# Tuning a minibinder against the transposase RayT

The target is the REP element-mobilizing transposase RayT from Tenacibaculum.

Target sequence: MNETKLVKKSKSVYHFVLVTKSWGNQIPLNWQHIIIAEALNYCVVKEGLIIKGYWLKEKRLYLIIESIPSKLNYVLNVFAKQILKEIHEYNKLNNEFLASDMNSIIFNELFYKFPLYNQYIIKLITGKKVMFPYYNPHLVRLKDEINNYNYCSAIDYSGAIGPVIVQTN

Starting binder: VRFFRFDDDDDTDDAIFRLNIQFEELIEMVEDASSSGSSGSASLEYLELALELLEKEYKKVMER

Computed backbone of the complex, before any changes:
Amino acid sequence: MNETKLVKKSKSVYHFVLVTKSWGNQIPLNWQHIIIAEALNYCVVKEGLIIKGYWLKEKRLYLIIESIPSKLNYVLNVFAKQILKEIHEYNKLNNEFLASDMNSIIFNELFYKFPLYNQYIIKLITGKKVMFPYYNPHLVRLKDEINNYNYCSAIDYSGAIGPVIVQTN
Amino acid sequence: VRFFRFDDDDDTDDAIFRLNIQFEELIEMVEDASSSGSSGSASLEYLELALELLEKEYKKVMER
Repeated sequence: MNETKLVKKSKSVYHFVLVTKSWGNQIPLNWQHIIIAEALNYCVVKEGLIIKGYWLKEKRLYLIIESIPSKLNYVLNVFAKQILKEIHEYNKLNNEFLASDMNSIIFNELFYKFPLYNQYIIKLITGKKVMFPYYNPHLVRLKDEINNYNYCSAIDYSGAIGPVIVQTN
Repeated sequence: VRFFRFDDDDDTDDAIFRLNIQFEELIEMVEDASSSGSSGSASLEYLELALELLEKEYKKVMER
């Protein structure tokens, strides 16, 4: 049986690191966090996006989502469109992004997108145990940073309610 | 860009951990380029190549 056919019919889990482009240079960090978190929640509520984990840092969003492969680009563009709407409201900026390919251009105007490979980050933001055979001070600092961050799904996996709607199970 | 290659004798946990540090350092360089409002697309192309090479190292480690 063709595995590609099965993947098209079932949800896949995607692990991204999104890096904000220059649009964030003129927006205070606290407003950037609010804008991005509200855009993620819009996608959850309006488009049924399933967020398994996230960690929203200064210029960087670690994001773990479930989506049907054929809908991924659409949902990413809905996310980007919502961010653009919120930026316009904040800065009164004219929304003048020129689009020759609406889906591709809009998201790519806001973010660089890379695969998230760091298994320790993936585990920590999805409530899984991280085991290491000896004292590792870098790992201890990573755990502390994640567990004390306001915009991280570690909050949700600990049983509290964070600013972004996360499916913890 | 510094590129970590693991030795076949390296402990898998240590190799993965060092690769993760290199990945985070490369992402930080992308952030720095992006924050400057950079017209340095050549810099970003180089970083994308470095990330691709790092992905190959991850796959090698994960397959043993």

Every structure and binding outcome here comes from computation, not from measurement.

## Step 1

Binder Ile27 rests against target Val17, Arg60 and Phe114, while binder Ser34 touches target Tyr112 and hydrogen-bonds to the Thr20 backbone. What follows from mutating Ile27 to Leu and Ser34 to Ile?

Prediction: A gain, and this design becomes the reference. Leu27 keeps the same partners, while Ile34 gives up the hydrogen bond and lies against target Lys21 and Tyr112. Nearby, binder Ser35 gains a hydrogen bond to target Lys59, and binder Val30 loses its packing. Added nonpolar surface may help, but neither mutation can be credited alone.

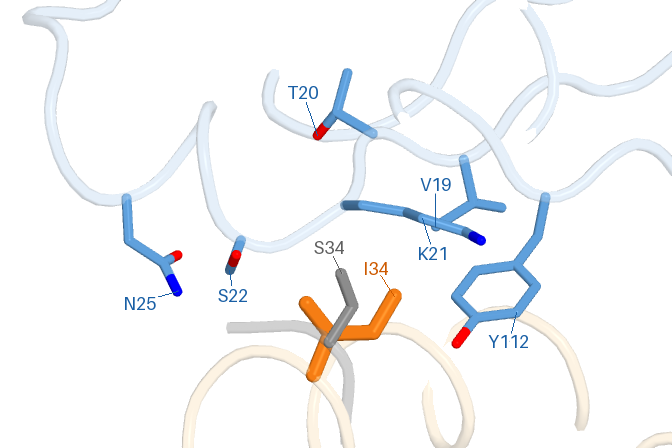
Ser34 to Ile, with the old side chain gray, the new one orange, and target residues including Thr20, Lys21 and Tyr112 blue. In every panel, a dashed line is a polar contact in that particular model; a bond that most other predictions lack is treated as absent in the text.

## Step 2

Binder Asp14 hydrogen-bonds to target Tyr134, Phe23 touches target Val17 and Leu116 through Asn118, and Glu31 forms a salt bridge with target Arg60. How do Asp14 to Val, Phe23 to Lys and Glu31 to Phe fare together?

Prediction: The loss is large, and the reference stays. The binder cannot be placed reliably, perhaps because two polar links and an aromatic contact disappear at once.

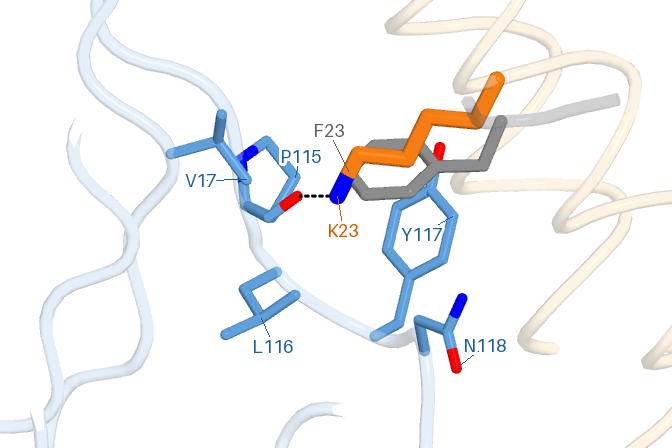
Phe23 to Lys beside target Val17, Leu116, Tyr117 and Asn118.

## Step 3

Binder Phe17 sits among target Tyr120, Phe132, Asn136, His138 and Leu139, and Leu27 meets target Val17, Arg60 and Phe114. What comes of Phe17 to Ala with Leu27 to Gln?

Prediction: A large loss, with no dependable bound structure. Both mutations remove hydrophobic surface from the first helix, which probably weakens its hold on these patches.

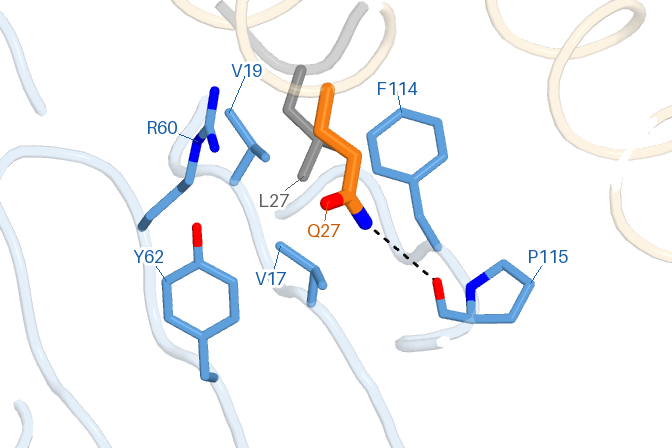
Leu27 to Gln near target Val17, Arg60 and Phe114.

## Step 4

Binder Glu24 makes a salt bridge with target Arg60 and hydrogen bonds with target Tyr62 and Asn118. What does Glu24 to Arg do?

Prediction: This single mutation brings a large loss and leaves the binder's position uncertain. A longer, positive side chain likely repels Arg60 and cannot accept hydrogen bonds as the carboxylate can.

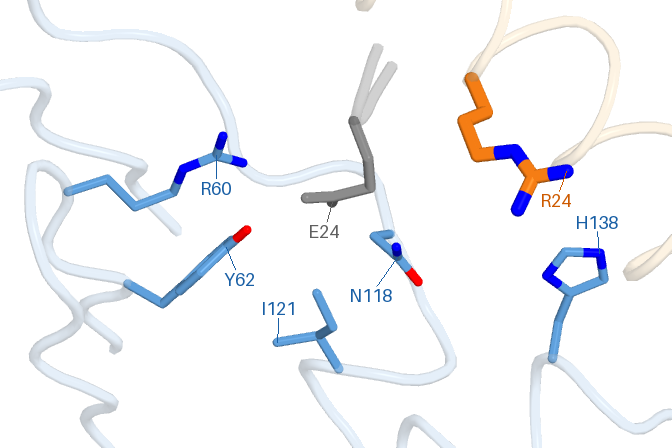
Glu24 to Arg, overlaid on the earlier design's pose, near target Arg60, Tyr62 and Asn118.

## Step 5

Binder Asp13 touches target Phe132 and Pro133, Asp14 bonds to target Tyr134, and Phe17 occupies the patch around target Tyr120. What about Asp13 to Tyr, Asp14 to Leu and Phe17 to Lys?

Prediction: A large loss results, and no trustworthy complex emerges. Putting a charge into a largely nonpolar patch is a plausible cause, though the other mutations may contribute.

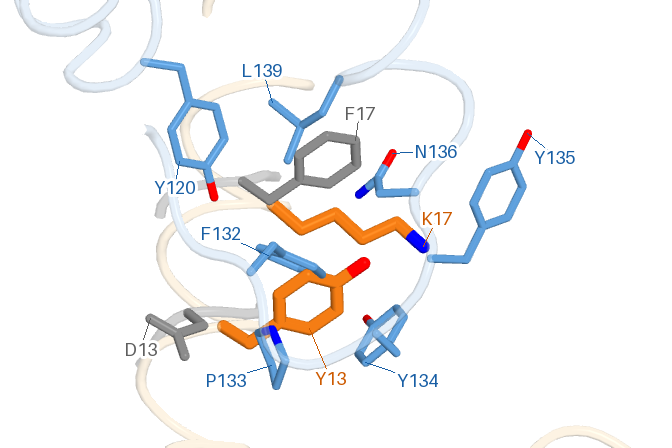
Phe17 to Lys and Asp13 to Tyr, overlaid on the earlier design's pose, near target Tyr120, Phe132 and Pro133.

## Step 6

Glu48, on the binder's second helix, only grazes target Tyr112 and Phe114. How does Glu48 to Leu compare with the reference?

Prediction: It is a gain and becomes the new reference. Leu48 packs against both rings, which probably suit a hydrocarbon better than a carboxylate. Elsewhere, binder Ile21 reaches target His138, and binder Phe23 trades target Val17 and Leu116 for Phe114.

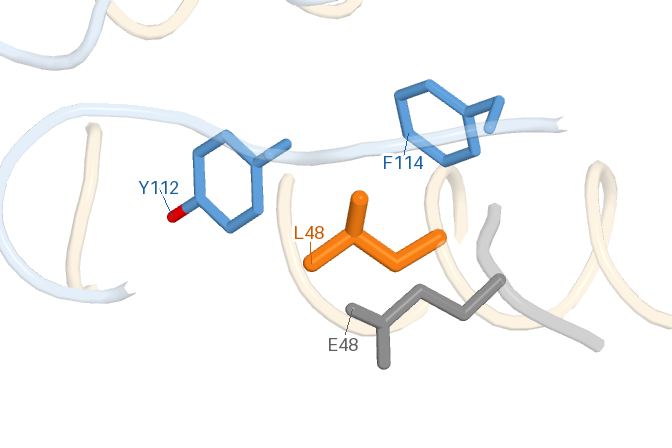
Glu48 to Leu beside target Tyr112 and Phe114.

## Step 7

Binder Glu28 brushes target Arg60, Leu54 has no lasting target contact, and Glu55 leans on and hydrogen-bonds to target Tyr117. What is the effect of Glu28 to Asp, Leu54 to Thr and Glu55 to Ile?

Prediction: Together they give a gain, and all three enter the reference. Asp28 forms a salt bridge with target Arg60, Ile55 meets target Pro115, and Thr54 stays off the interface. Binder Leu48 loses contact with target Phe114. The new charge pair and nonpolar contact may outweigh what is surrendered, but their shares are unknown.

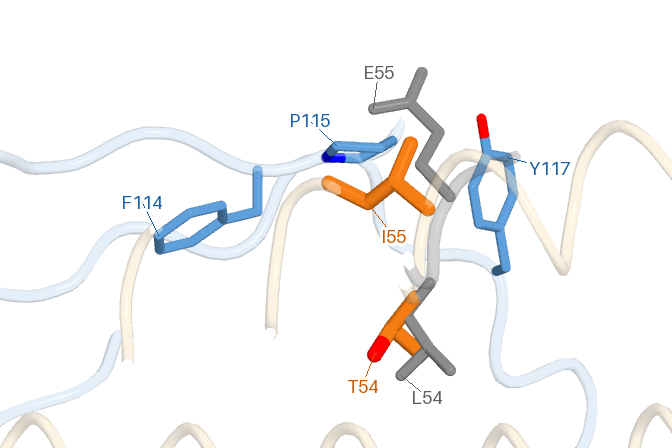
Glu55 to Ile and Leu54 to Thr, with target Phe114, Pro115 and Tyr117.

## Step 8

Binder Val30 hardly reaches target Val19. What happens with Val30 to Leu?

Prediction: Essentially no change, so the reference stands. Leu30 contacts target Val19 and Phe114, and binder Ile55 also reaches Phe114. The contacts do not explain why this extra packing brings no benefit.

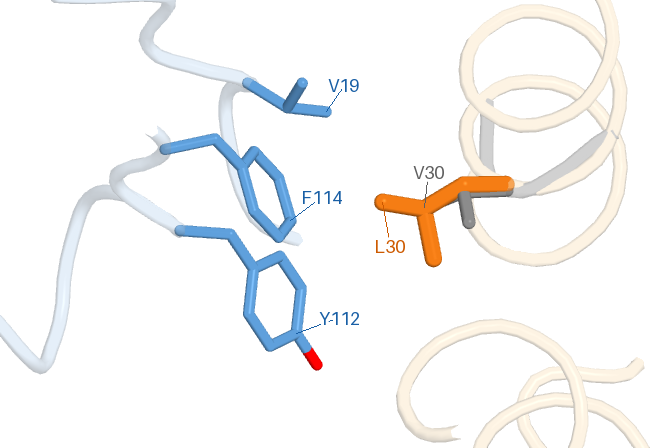
Val30 to Leu near target Val19, Tyr112 and Phe114.

## Step 9

Binder Ile21 lies against target His138, and Val30 skims target Val19. What if Ile21 to Glu accompanies Val30 to Leu?

Prediction: The pair is about level with the reference and is not kept. Glu21 still touches His138, and Leu30 again meets target Val19 and Phe114. The histidine seems to tolerate either neighbour.

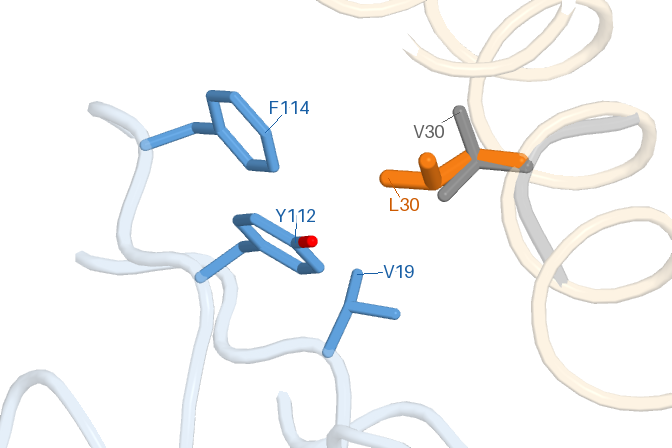
Val30 to Leu, with target Val19, Tyr112 and Phe114.

## Step 10

How does Ile21 to Glu fare alone, at the binder's contact with target His138?

Prediction: Neither gain nor loss. Glu21 makes only glancing contact with His138, suggesting that packing here contributes little.

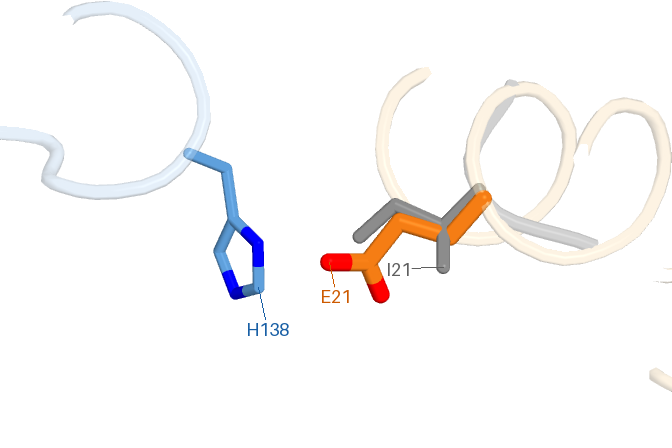
Ile21 to Glu beside target His138.

## Step 11

The binder's own Lys59, on its second helix, just brushes target Tyr117. What does Lys59 to Glu bring?

Prediction: Little difference, and the reference holds. Glu59 packs against Tyr117 and hydrogen-bonds to it, while binder Phe17 loses touch with target His138. The new bond may be worth little more than the bonds to water it replaces.

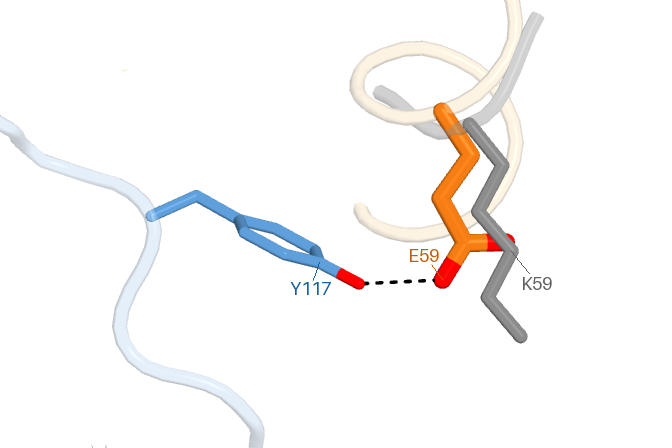
Binder Lys59 to Glu beside target Tyr117.

## Step 12

In the reference, binder Ser35 has only faint contact with target Asn25 and Lys59. What follows from Ser35 to Glu?

Prediction: The outcome is unchanged. Glu35 remains just as marginal, forming no salt bridge, and binder Glu31 stops packing against target Lys59. Opposite charges in the same neighbourhood are apparently not enough.

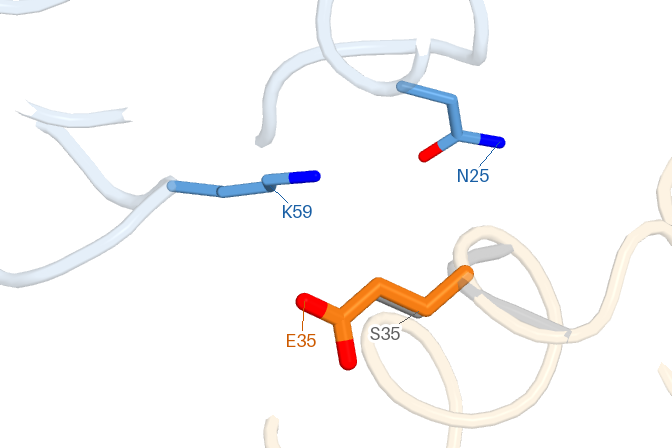
Ser35 to Glu near target Asn25 and Lys59.

## Step 13

Binder Leu44 lightly touches target Tyr112, as binder Lys59 does target Tyr117. How do Leu44 to Thr and Lys59 to Glu work together?

Prediction: No appreciable change, so neither is retained. Thr44 has no stable target partner, Glu59 again bonds to Tyr117, and binder Ile55 reaches target Phe114. Both mutated positions appear peripheral.

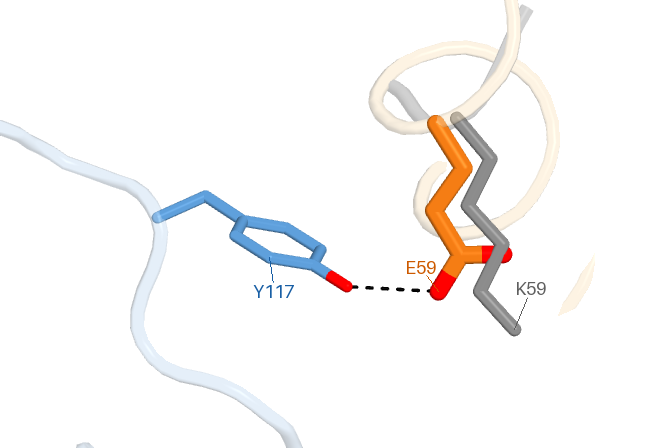
Binder Lys59 to Glu, with target Tyr117.

## Step 14

Binder Leu51 rests on target Phe114. What does Leu51 to Met do?

Prediction: The swap is neutral. Met51 covers the same ring, so a hydrophobic side chain of similar size seems to serve equally well.

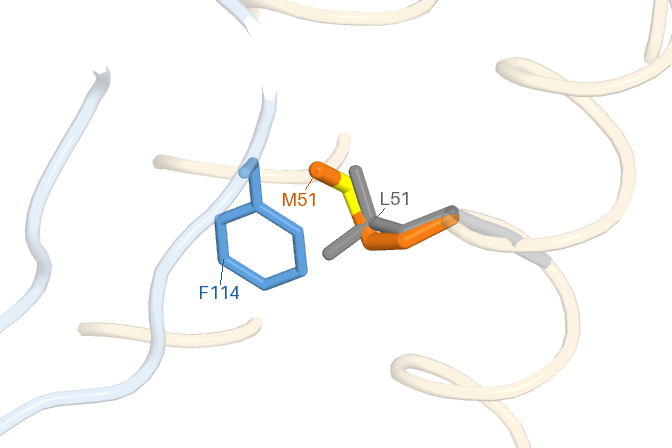
Leu51 to Met beside target Phe114.

## Step 15

Binder Asp13 now has no persistent target contact, while Phe17 nestles against target Tyr120, Asn136 and His138. What comes of Asp13 to Gln with Phe17 to Asp?

Prediction: A large loss. The binder shifts, both new residues hydrogen-bond to target Tyr120, and binder Glu31 no longer packs against target Arg60. These polar bonds seem a poor substitute for the ring's broad contact.

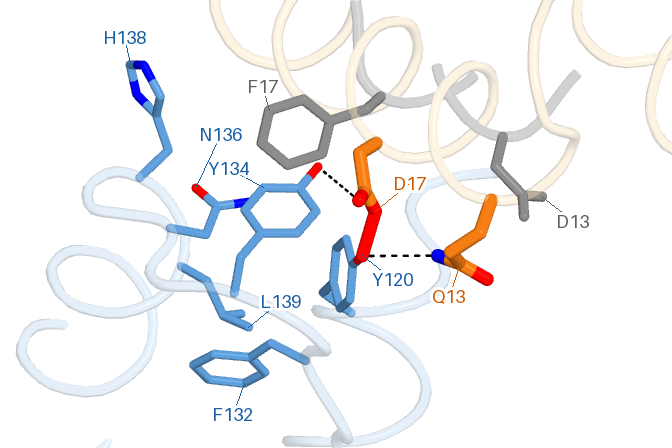
Phe17 to Asp and Asp13 to Gln near target Tyr120, Asn136 and His138.

## Step 16

What happens when the only mutation is Phe17 to Glu, where the binder meets target Tyr120, Asn136 and His138?

Prediction: It causes a large loss by itself. The binder moves, leaving Glu17 faintly touching target Tyr112, and binder Glu24 loses its packing against target Tyr62. The phenyl ring likely anchors the helix, consistent with the losses in designs carrying Ala, Lys or Asp here.

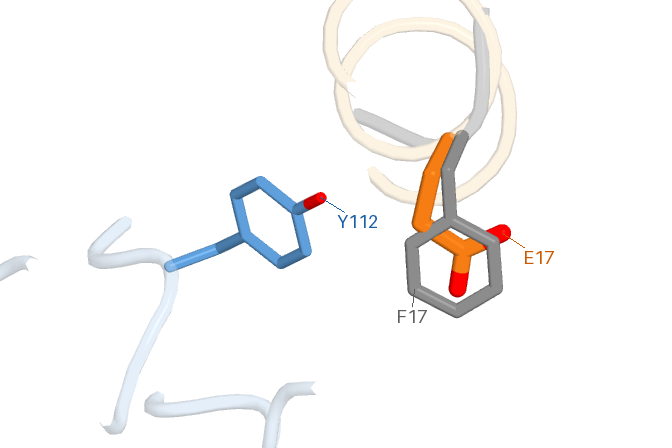
Phe17 to Glu near target Tyr112, with the old binder overlaid on the new pose.

## Step 17

Binder Ile21 contacts target His138, and Ser35 sits at the fringe of target Asn25 and Lys59. What does combining Ile21 to Glu with Ser35 to Glu yield?

Prediction: About the same result as the reference. Both glutamates only graze those neighbours, which fits their neutral effects separately.

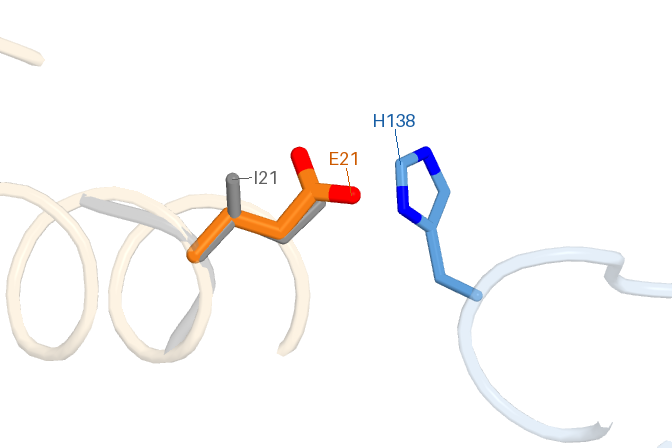
Ile21 to Glu, with target His138.

## Step 18

Binder Ile21 touches target His138, Glu24 bonds to target Arg60 and Tyr62, and Leu27 lies against target Arg60 and Phe114. What about Ile21 to Arg, Glu24 to Trp and Leu27 to Tyr?

Prediction: The three produce a large loss, with no reliable placement of the binder. Removing the Glu24 carboxylate is a likely cause, as in step 4, and the bulky rings may also crowd the interface.

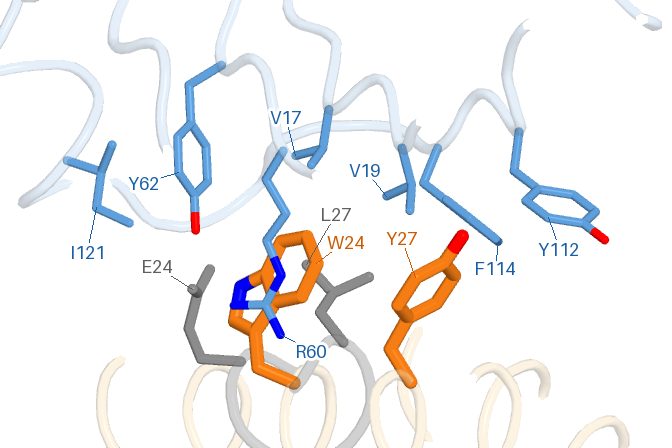
Glu24 to Trp and Leu27 to Tyr near target Arg60, Tyr62 and Phe114.

## Step 19

Binder Ile21 leans on target His138. What is the effect of shortening it, Ile21 to Val?

Prediction: No real change, and the reference remains. Val21 makes no sustained target contact, again suggesting that this packing is dispensable.

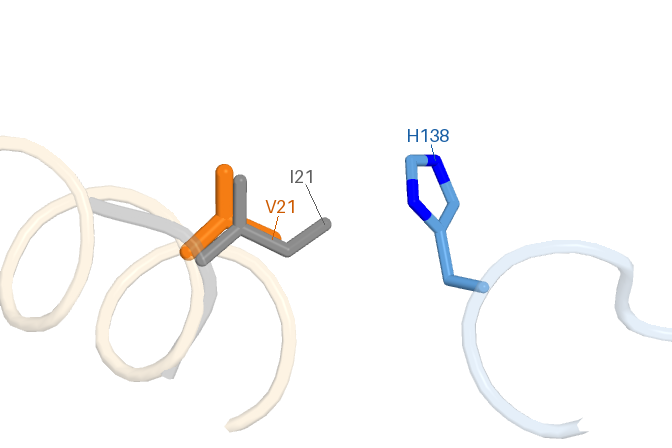
Ile21 to Val, with target His138.

## What the target wants

The best design is the reference from step 7, a large predicted gain over the start. It carries Ile27 to Leu, Glu28 to Asp, Ser34 to Ile, Glu48 to Leu, Leu54 to Thr and Glu55 to Ile.

Final binder: VRFFRFDDDDDTDDAIFRLNIQFEELLDMVEDAISSGSSGSASLEYLLLALELTIKEYKKVMER

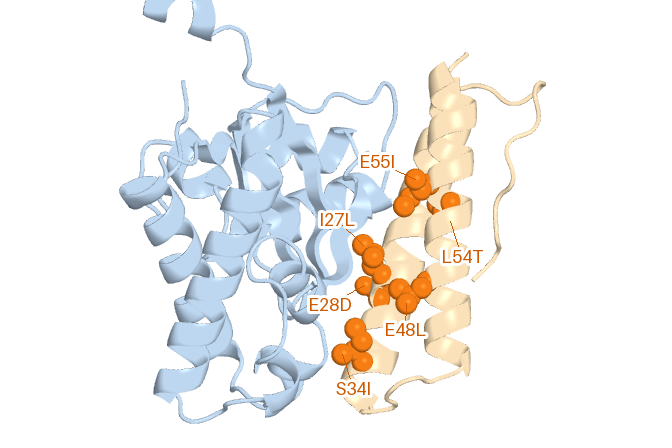
The final complex, with the target pale blue, the binder pale orange, and side chains that differ from the start as orange spheres.

The predictions most clearly favor two anchors on the binder's first helix: aromatic Phe17 against target Tyr120, Asn136 and His138, and acidic Glu24 against target Arg60 and Tyr62. Binder Asp28 and Glu31 add salt bridges to the same arginine, though neither is tested alone.

They also favor nonpolar side chains over target Tyr112, Phe114 and Pro115, supplied by binder Phe23, Leu27, Ile34, Leu48, Leu51 and Ile55. Among these, only Leu48 has a gain of its own demonstrated, and Met also suits position 51. Binder Tyr58 and Met62, never varied, cover target Tyr117.

Binder positions 21, 30, 35, 44 and 59 tolerate the mutations tried without a predicted gain, even where contacts are added. The changes to avoid, by these predictions, are trading the Phe17 ring for a charge and giving up the acid at position 24.